Designing a small binder for PTS sugar transporter subunit IIA

The chemical problem at this site was how to cover a patch of small and oily side chains while also suiting the charged groups around its edge. The target was subunit IIA of a bacterial PTS sugar transporter, and the binder was a helical miniprotein of 68 residues.

Target sequence: MNLSEFMKEELIFLNVHVKDKEDLFKHIVDSMAEYRLIEEPASFLEELMQRENKASTFIGRGIALPHTRTLYVESPIIAFARLDNPISFSQNPQDAVRLVFLMGTPKSDPNTYLKILADLCAQLRDNDFRDQLMNVEERKQVLRMLAN

Starting binder: SEKRMMGLIEFLASKDVEKKVKASKNKELKRLYKKLMKEVKKRSKKELVKDPKFVKLMMKVFELYFSL

This is the structural model for those sequences.
Amino acid sequence: MNLSEFMKEELIFLNVHVKDKEDLFKHIVDSMAEYRLIEEPASFLEELMQRENKASTFIGRGIALPHTRTLYVESPIIAFARLDNPISFSQNPQDAVRLVFLMGTPKSDPNTYLKILADLCAQLRDNDFRDQLMNVEERKQVLRMLAN
Amino acid sequence: SEKRMMGLIEFLASKDVEKKVKASKNKELKRLYKKLMKEVKKRSKKELVKDPKFVKLMMKVFELYFSL
């Protein structure tokens, strides 16, 4: 799957410094709203927090995949953030997160979110792929890495 | 792709996923995960990704995992 089709360069953040996951989600959601990529930003942020609080989207190896199936997007949208300092997505310090893929997918398309998550989980098991994400210096390079 | 499907097997077989499945109250997830892991122990990832029945099981487990 070509995941870059769901990503905007403006939603690729390579040097993020935030105090916690709510601060991170708000940072990303505010940018989505600025570029008019979502409706009802406060409601979208609340959905993301509620989903994450039910069961952490931490998948190991410093990665979280916050997501929601939502009425507030017309098509799938993915943001990428690399954190300058790790933050915990749980109370376990070993669950510290450096790499975040945050996504919204339309409720009207119930299968797309699962395909996106599966593709991300598969690619993120590759040590070289994660190392490239940790070291990338250009937002366009992130798009190229996710284009296949 | 075959590489991506094998990567998904590796994800589902990871210790982080096993820990969350073990802690889950979802009986169907626990039952299907056990079935999935028995298949993973019997055959190579290359063989498994070519078996449509295995792929269907894997995707169902993955769906249940993210529905928590």

Every structure and effect described here was computed, with each outcome resting on how a modelled interface was rated rather than on an experiment. A script chose the changes and applied each set to the best design so far. Changed residues always belong to the binder, and the partners they touch belong to the target.

1. The first step put glutamate in place of Phe11, threonine in place of Lys19, alanine in place of Met59 and leucine in place of Phe66. Phe11 had rested on the target's Ile59, Cys121 and Arg125, and Phe66 on His67, Leu117 and Cys121, while the other two made only light contact. Predicted affinity was flagged as sharply down. No reliable pose emerged. Putting a charge against oily surface at position 11 was a plausible cause, though the changes could not be separated.

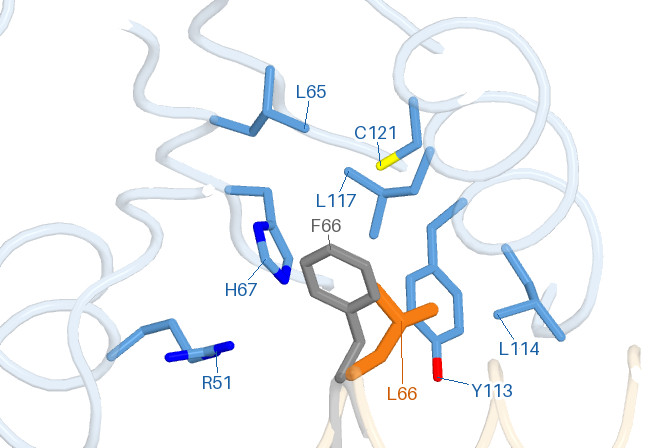
Leucine in place of Phe66, laid onto the earlier design's pose near the target's His67, Leu117 and Cys121, with the old side chain gray, the new one orange and target residues blue. These views use one predicted model apiece and draw its polar contacts as dashes; the text follows the consensus of the predictions, so the two can differ.

2. Next came tyrosine in place of Arg4, which had lain against Asp119 and Gln123, forming a salt bridge with Asp119 and a hydrogen bond to the backbone of Asn148. The verdict was reduced predicted binding. Tyrosine settled on Ala122 and Gln123 but kept neither polar link, suggesting that packing could not replace arginine's charge and reach.

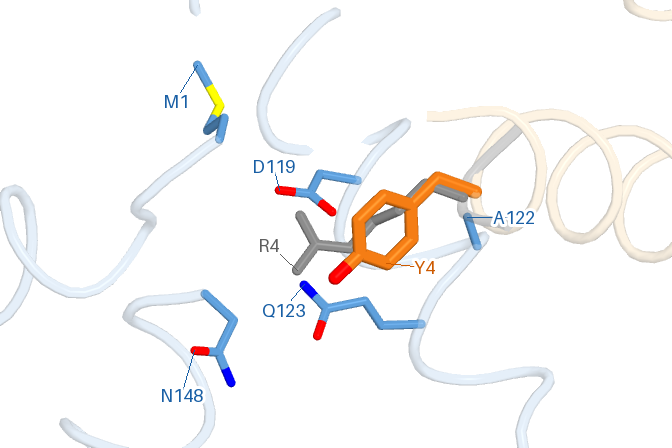
Tyrosine in place of Arg4, with the target's Asp119, Ala122, Gln123 and Asn148.

3. Tyrosine went in place of Glu10, which only grazed Arg125. This form was predicted to grip the target about as tightly, and was not kept. The ring also just grazed Arg125, so the position probably contributed little.

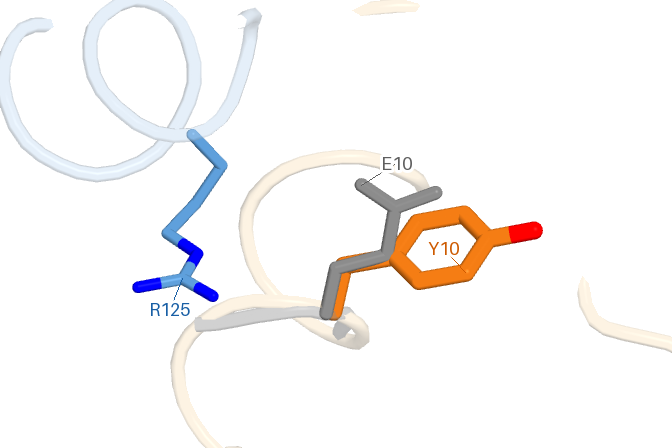
Tyrosine in place of Glu10, beside the target's Arg125.

4. This step put leucine in place of Arg4, glycine in place of Phe11, arginine in place of Lys19 and methionine in place of Phe62. Arg4 and Phe11 held the contacts already described, Lys19 brushed Asn92, and Phe62 covered Leu114, Leu117, Ala118 and Cys121. With these applied, binding was expected to fall steeply. The binder could not be placed with confidence, perhaps because a salt bridge and a large hydrophobic side chain went at once.

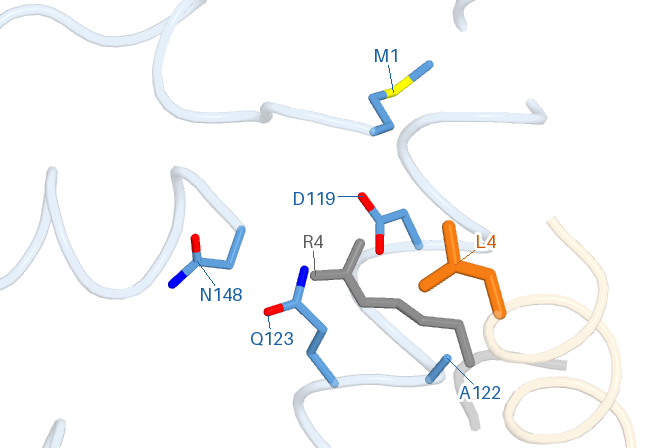
Leucine in place of Arg4, with the target's Asp119, Gln123 and Asn148.

5. Isoleucine in place of Phe66 came with phenylalanine in place of Leu68. Besides its packing, Phe66 had a hydrogen bond from its backbone to Arg51, while Leu68 skimmed Ala55. Modelled binding was roughly preserved, and the starting design stayed. Ile66 kept the hydrogen bond and the contact with Leu117, and Phe68 touched the target only lightly. A ring at position 66 seemed dispensable, at least in this pairing.

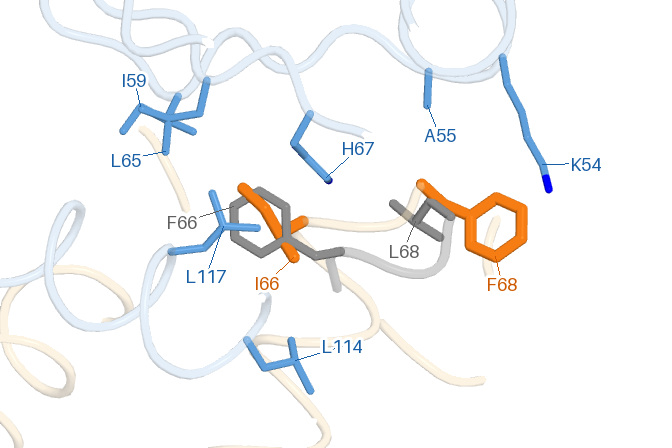
Isoleucine in place of Phe66 and phenylalanine in place of Leu68, near the target's Ala55, His67 and Leu117.

6. The changes were asparagine in place of Lys3, phenylalanine in place of Leu8, serine in place of Met59 and tyrosine in place of Phe66. Lys3 had formed a salt bridge with Asp126, Leu8 sat on Ala118, Met59 grazed that same alanine, and Phe66 lay against His67, Leu117 and Cys121. The computed call was much worse. Without a trustworthy pose, lost charge pairing, crowding and new hydroxyl groups near oily surface all remained possible explanations.

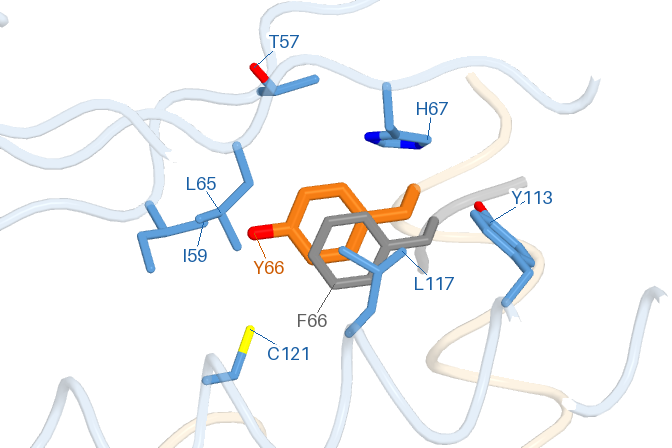
Tyrosine in place of Phe66, among the target's Ile59, His67, Leu117 and Cys121.

7. Glutamine went in place of Lys19, which had scarcely reached Asn92. Predicted affinity came out essentially flat, and the change was set aside. Glutamine found no lasting partner, so the original contact had probably mattered little.

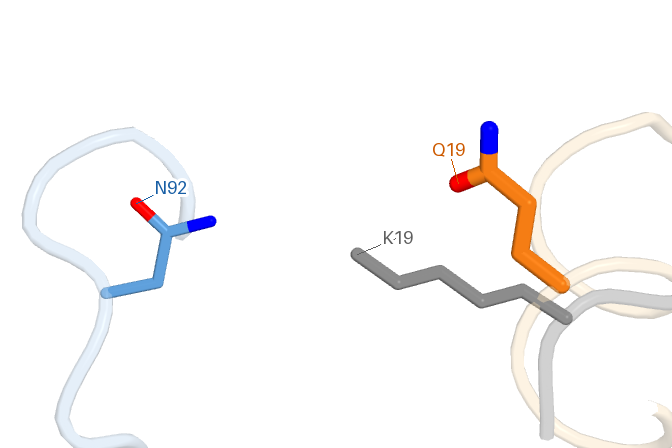
Glutamine in place of Lys19, near the target's Asn92.

8. This step put leucine in place of Phe62, whose ring spanned Leu114, Leu117, Ala118 and Cys121. The verdict was improved predicted binding, making this the best design so far. Leucine kept only Leu114 and Ala118, but the binder's Met59 now packed against Ala118 too. The smaller side chain may have let the binder's helix seat more comfortably on the target's.

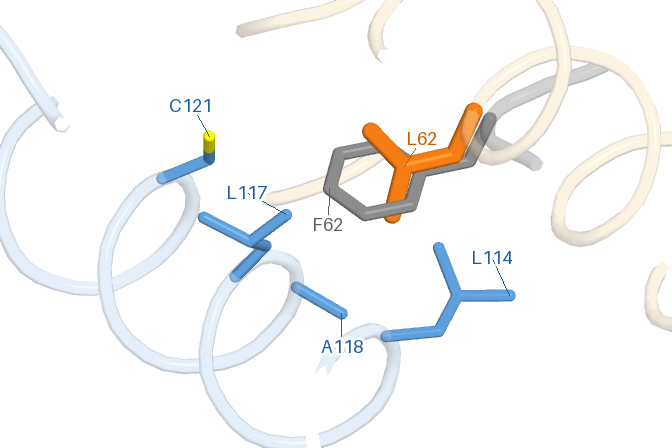
Leucine in place of Phe62, with the target's Leu114, Leu117, Ala118 and Cys121.

9. Next were glutamine in place of Arg4, alanine in place of Ser14, serine in place of Asp16 and alanine in place of Glu63. Arg4 had paired with Asp119, Ser14 brushed Arg125, Asp16 rested on Gly60, and Glu63 lay along Leu114. This form was predicted to grip far less tightly. No dependable pose resulted. Losing the arginine likely contributed, as in step 2, but its share was unknown.

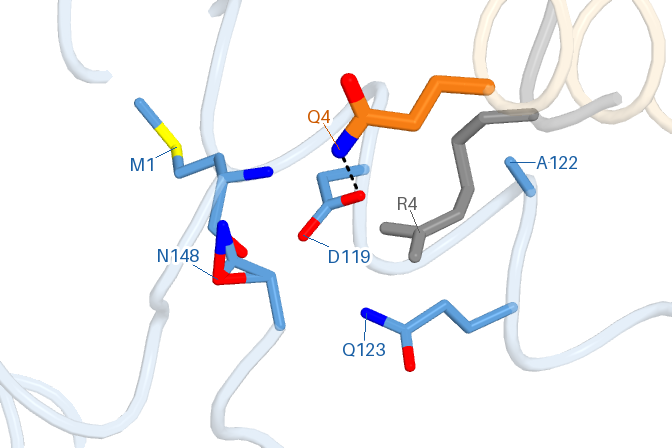
Glutamine in place of Arg4, with the target's Asp119, Ala122 and Gln123.

10. The script put serine in place of Arg4, tyrosine in place of Glu10, methionine in place of Leu62 and serine in place of Leu68. Arg4 had bridged to Asp119 and Leu62 sat on Leu114 and Ala118, while the other two were peripheral. With this set, binding was expected to go down. Ser4 offered Asp119 a hydrogen bond but no charge, Met62 kept only Ala118, and the binder's Phe11 came away from Arg125. Any of these losses could have counted.

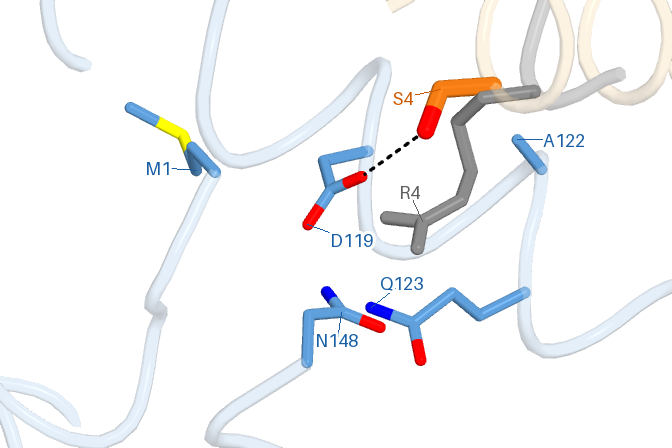
Serine in place of Arg4, with the target's Asp119, Ala122 and Gln123.

11. This step brought lysine in place of Gly7, proline in place of Lys15, threonine in place of Ser24 and isoleucine in place of Leu68. Gly7 had grazed Ala122 and Arg125, Leu68 had grazed Lys54 and Ala55, and the others had no consistent partner. Modelled binding was improved, and all four were carried forward. Lys7 lay on Ala122 and Ile68 on Ala55, while Pro15 and Thr24 stayed clear of the target. The extra packing may have helped, though no change was tested alone.

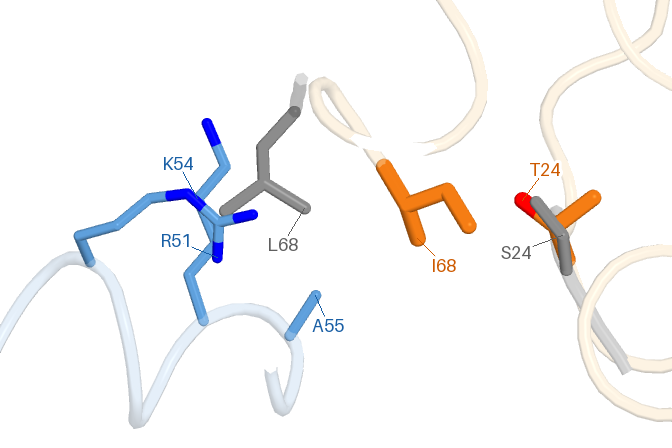
Isoleucine in place of Leu68 and threonine in place of Ser24, shown with the target's Arg51, Lys54 and Ala55.

12. Tryptophan in place of Tyr65 came with alanine in place of Ser67. The old residues had only skimmed Phe58 and Tyr113, respectively. The computed call was better, and the pair joined the best design so far. Trp65 packed on the target's Ile59 and Ala67 brushed Ala55, although Ile68 no longer packed on Ala55. The broad indole ring plausibly reached oily surface that tyrosine had missed.

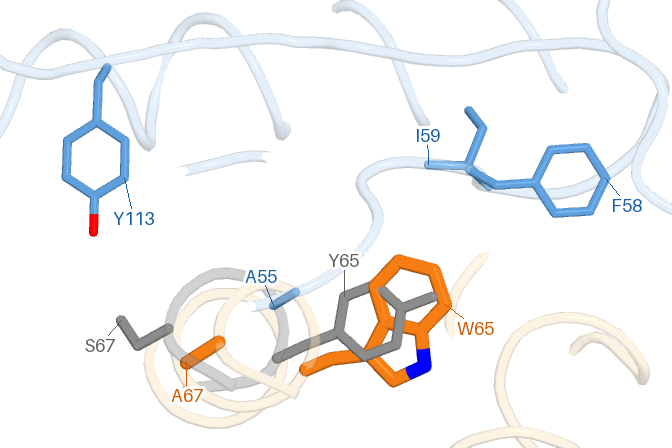
Tryptophan in place of Tyr65 and alanine in place of Ser67, near the target's Ala55, Phe58, Ile59 and Tyr113.

13. The changes were tryptophan in place of Leu8, leucine in place of Phe11, lysine in place of Glu63 and leucine in place of Phe66. Leu8 had touched Ala118, Phe11 the target's Ile59 and Cys121, and Glu63 Leu114. Phe66 by now reached Ile59, Leu65, His67, Leu117 and Cys121. Predicted affinity was flagged as far lower. Trp8 gained contacts, including a hydrogen bond to Asp119, but both new leucines let go of Ile59, and the binder's Arg4 lost Gln123 and Asn148. Added bulk may have displaced the first helix while the smaller side chains left oily surface uncovered.

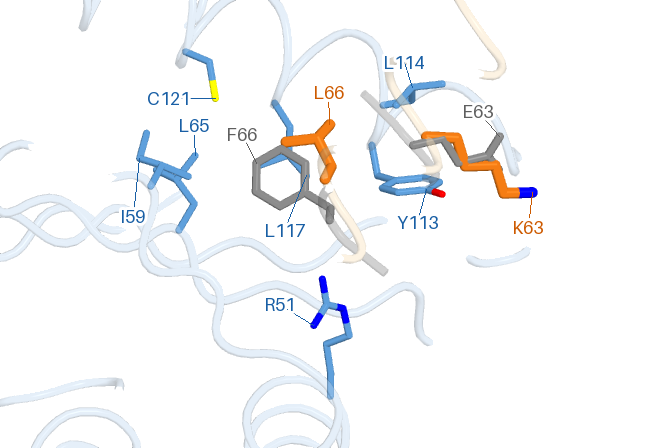
Leucine in place of Phe66 and lysine in place of Glu63, with the target's Ile59, Leu114, Leu117 and Cys121.

14. Phenylalanine went in place of Trp65, which rested on the target's Ile59, and aspartate in place of Ala67, which brushed Ala55. The verdict was reduced predicted binding. Asp67 formed a salt bridge with Lys54, but Phe65 hardly reached Ile59. An exposed charge pair may have been worth less than the lost packing.

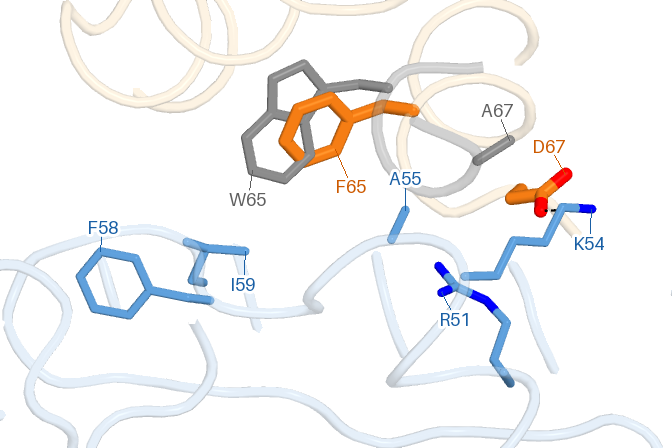
Aspartate in place of Ala67 and phenylalanine in place of Trp65, near the target's Lys54, Ala55 and Ile59.

15. This step put proline in place of Ser14, a loop residue grazing Arg125, and glutamate in place of Lys27, which had no regular partner. This form was predicted to hold the target much less tightly. Neither new residue made lasting contact, so direct interactions did not explain the drop. Elsewhere, the binder's Asp16, Met59 and Leu62 lost packing, perhaps because proline, following Pro15's introduction next door, reshaped the loop and shifted the helices.

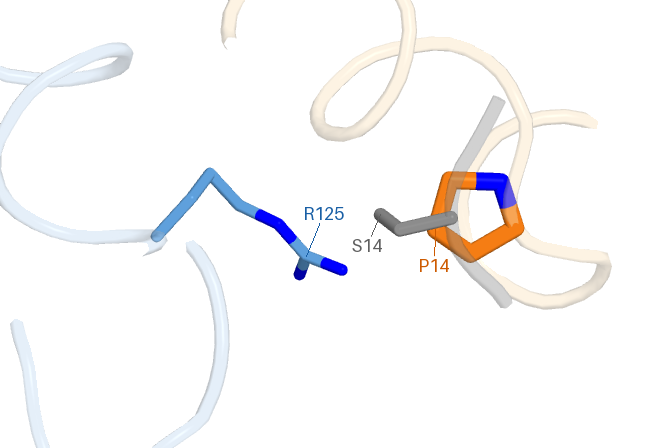
Proline in place of Ser14, near the target's Arg125.

16. Phenylalanine in place of Trp65, the binder's contact with Ile59, was then tried alone. With this change, binding was expected to decline. The smaller ring again barely reached Ile59, and the binder's Met59 slipped off Ala118. New backbone hydrogen bonds elsewhere did not compensate. This isolated tryptophan's advantage over phenylalanine, which probably came from its greater reach.

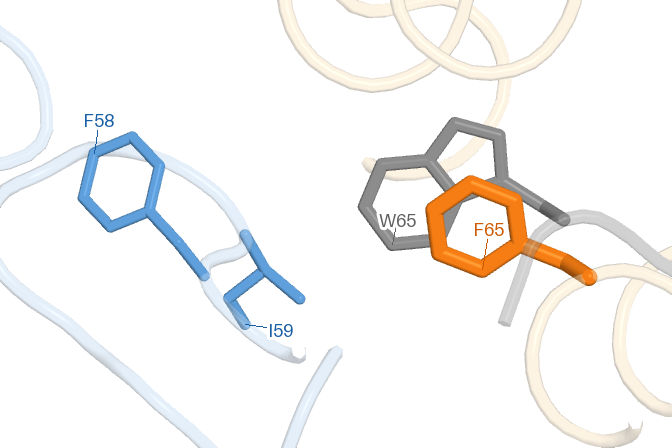
Phenylalanine in place of Trp65, with the target's Phe58 and Ile59.

17. Alanine went in place of Leu8, which sat against Ala118. Modelled binding was severely impaired, and no credible pose remained. Because the target offers only a methyl group there, the binder probably had to supply the bulk that filled the gap. Leucine may also have supported the binder's own fold.

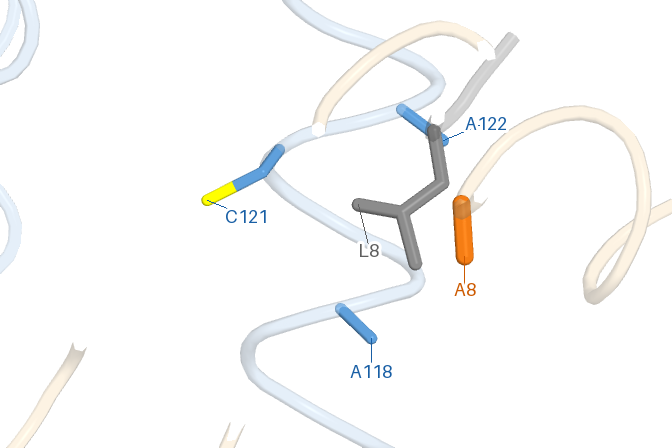
Alanine in place of Leu8, with the target's Ala118, Cys121 and Ala122.

18. The script put aspartate in place of Arg4, lysine in place of Glu10, phenylalanine in place of Leu62 and methionine in place of Phe66. Arg4 had paired with Asp119, Glu10 grazed Arg125, Leu62 sat on Leu114 and Ala118, and Phe66 covered its broad oily patch. The computed call was far worse. Asp4 brought a like charge close to Asp119, Met66 lost Leu65, His67 and Cys121, and the binder's Met59 left Ala118 as the ring returned at position 62. Repulsion and poorer seating probably both contributed.

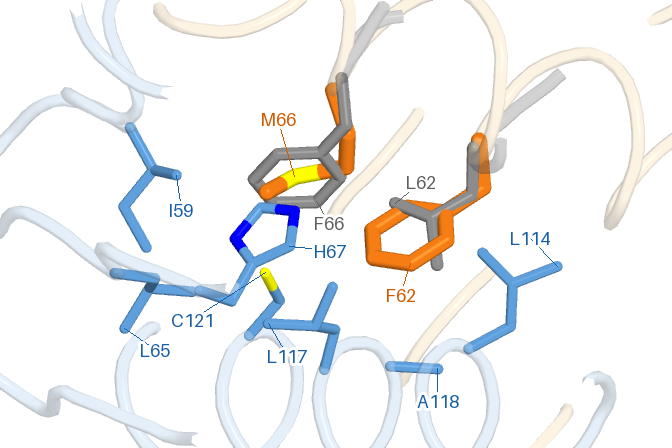
Methionine in place of Phe66 and phenylalanine in place of Leu62, among the target's Ile59, His67, Leu114, Leu117 and Cys121.

The best design overall was the one from step 12, carrying Lys7, Pro15, Thr24, Leu62, Trp65, Ala67 and Ile68. It was predicted to bind far better than the start, with a confidently modelled interface.

Final binder: SEKRMMKLIEFLASPDVEKKVKATKNKELKRLYKKLMKEVKKRSKKELVKDPKFVKLMMKVLELWFAI

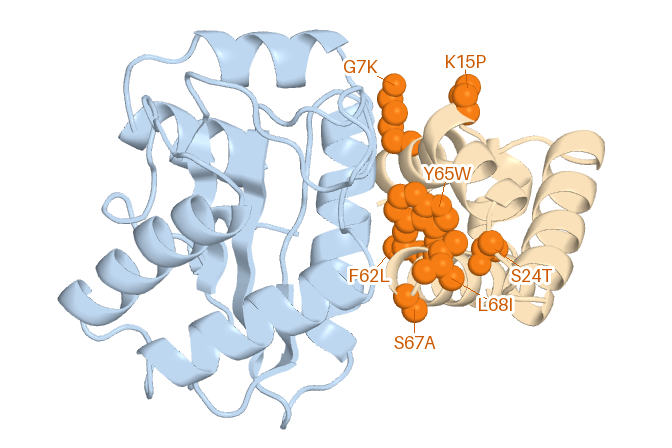
The final complex, with the target pale blue, the binder pale orange and side chains that differ from the start as orange spheres.

The predictions favored a hydrophobic core with carefully matched sizes. On the target helix bearing Leu114 and Ala118, that meant the binder's Leu8, Met59 and Leu62, with alanine too small at position 8 and leucine preferred to phenylalanine at 62. Around the target's Ile59, they favored the rings of Phe11, Trp65 and Phe66. Only Trp65 was tested alone among those three, and isoleucine was tolerated at 66 in one pairing.

At the edge, the predictions favored a long, positive side chain at position 4 facing Asp119, since every variant without that arginine fared worse. The final model also placed Lys7 along the target's Ala122 and Arg125, Asp16 in a salt bridge with Arg61, Lys20 at the backbone of Ser56, and Glu63 on Leu114. Positions 10 and 19 appeared tolerant. The things to avoid were shrinking Leu8 or Trp65 and, on the weaker evidence of combined changes, putting an acid opposite Asp119, stripping hydrophobic bulk from position 11, or adding proline at 14.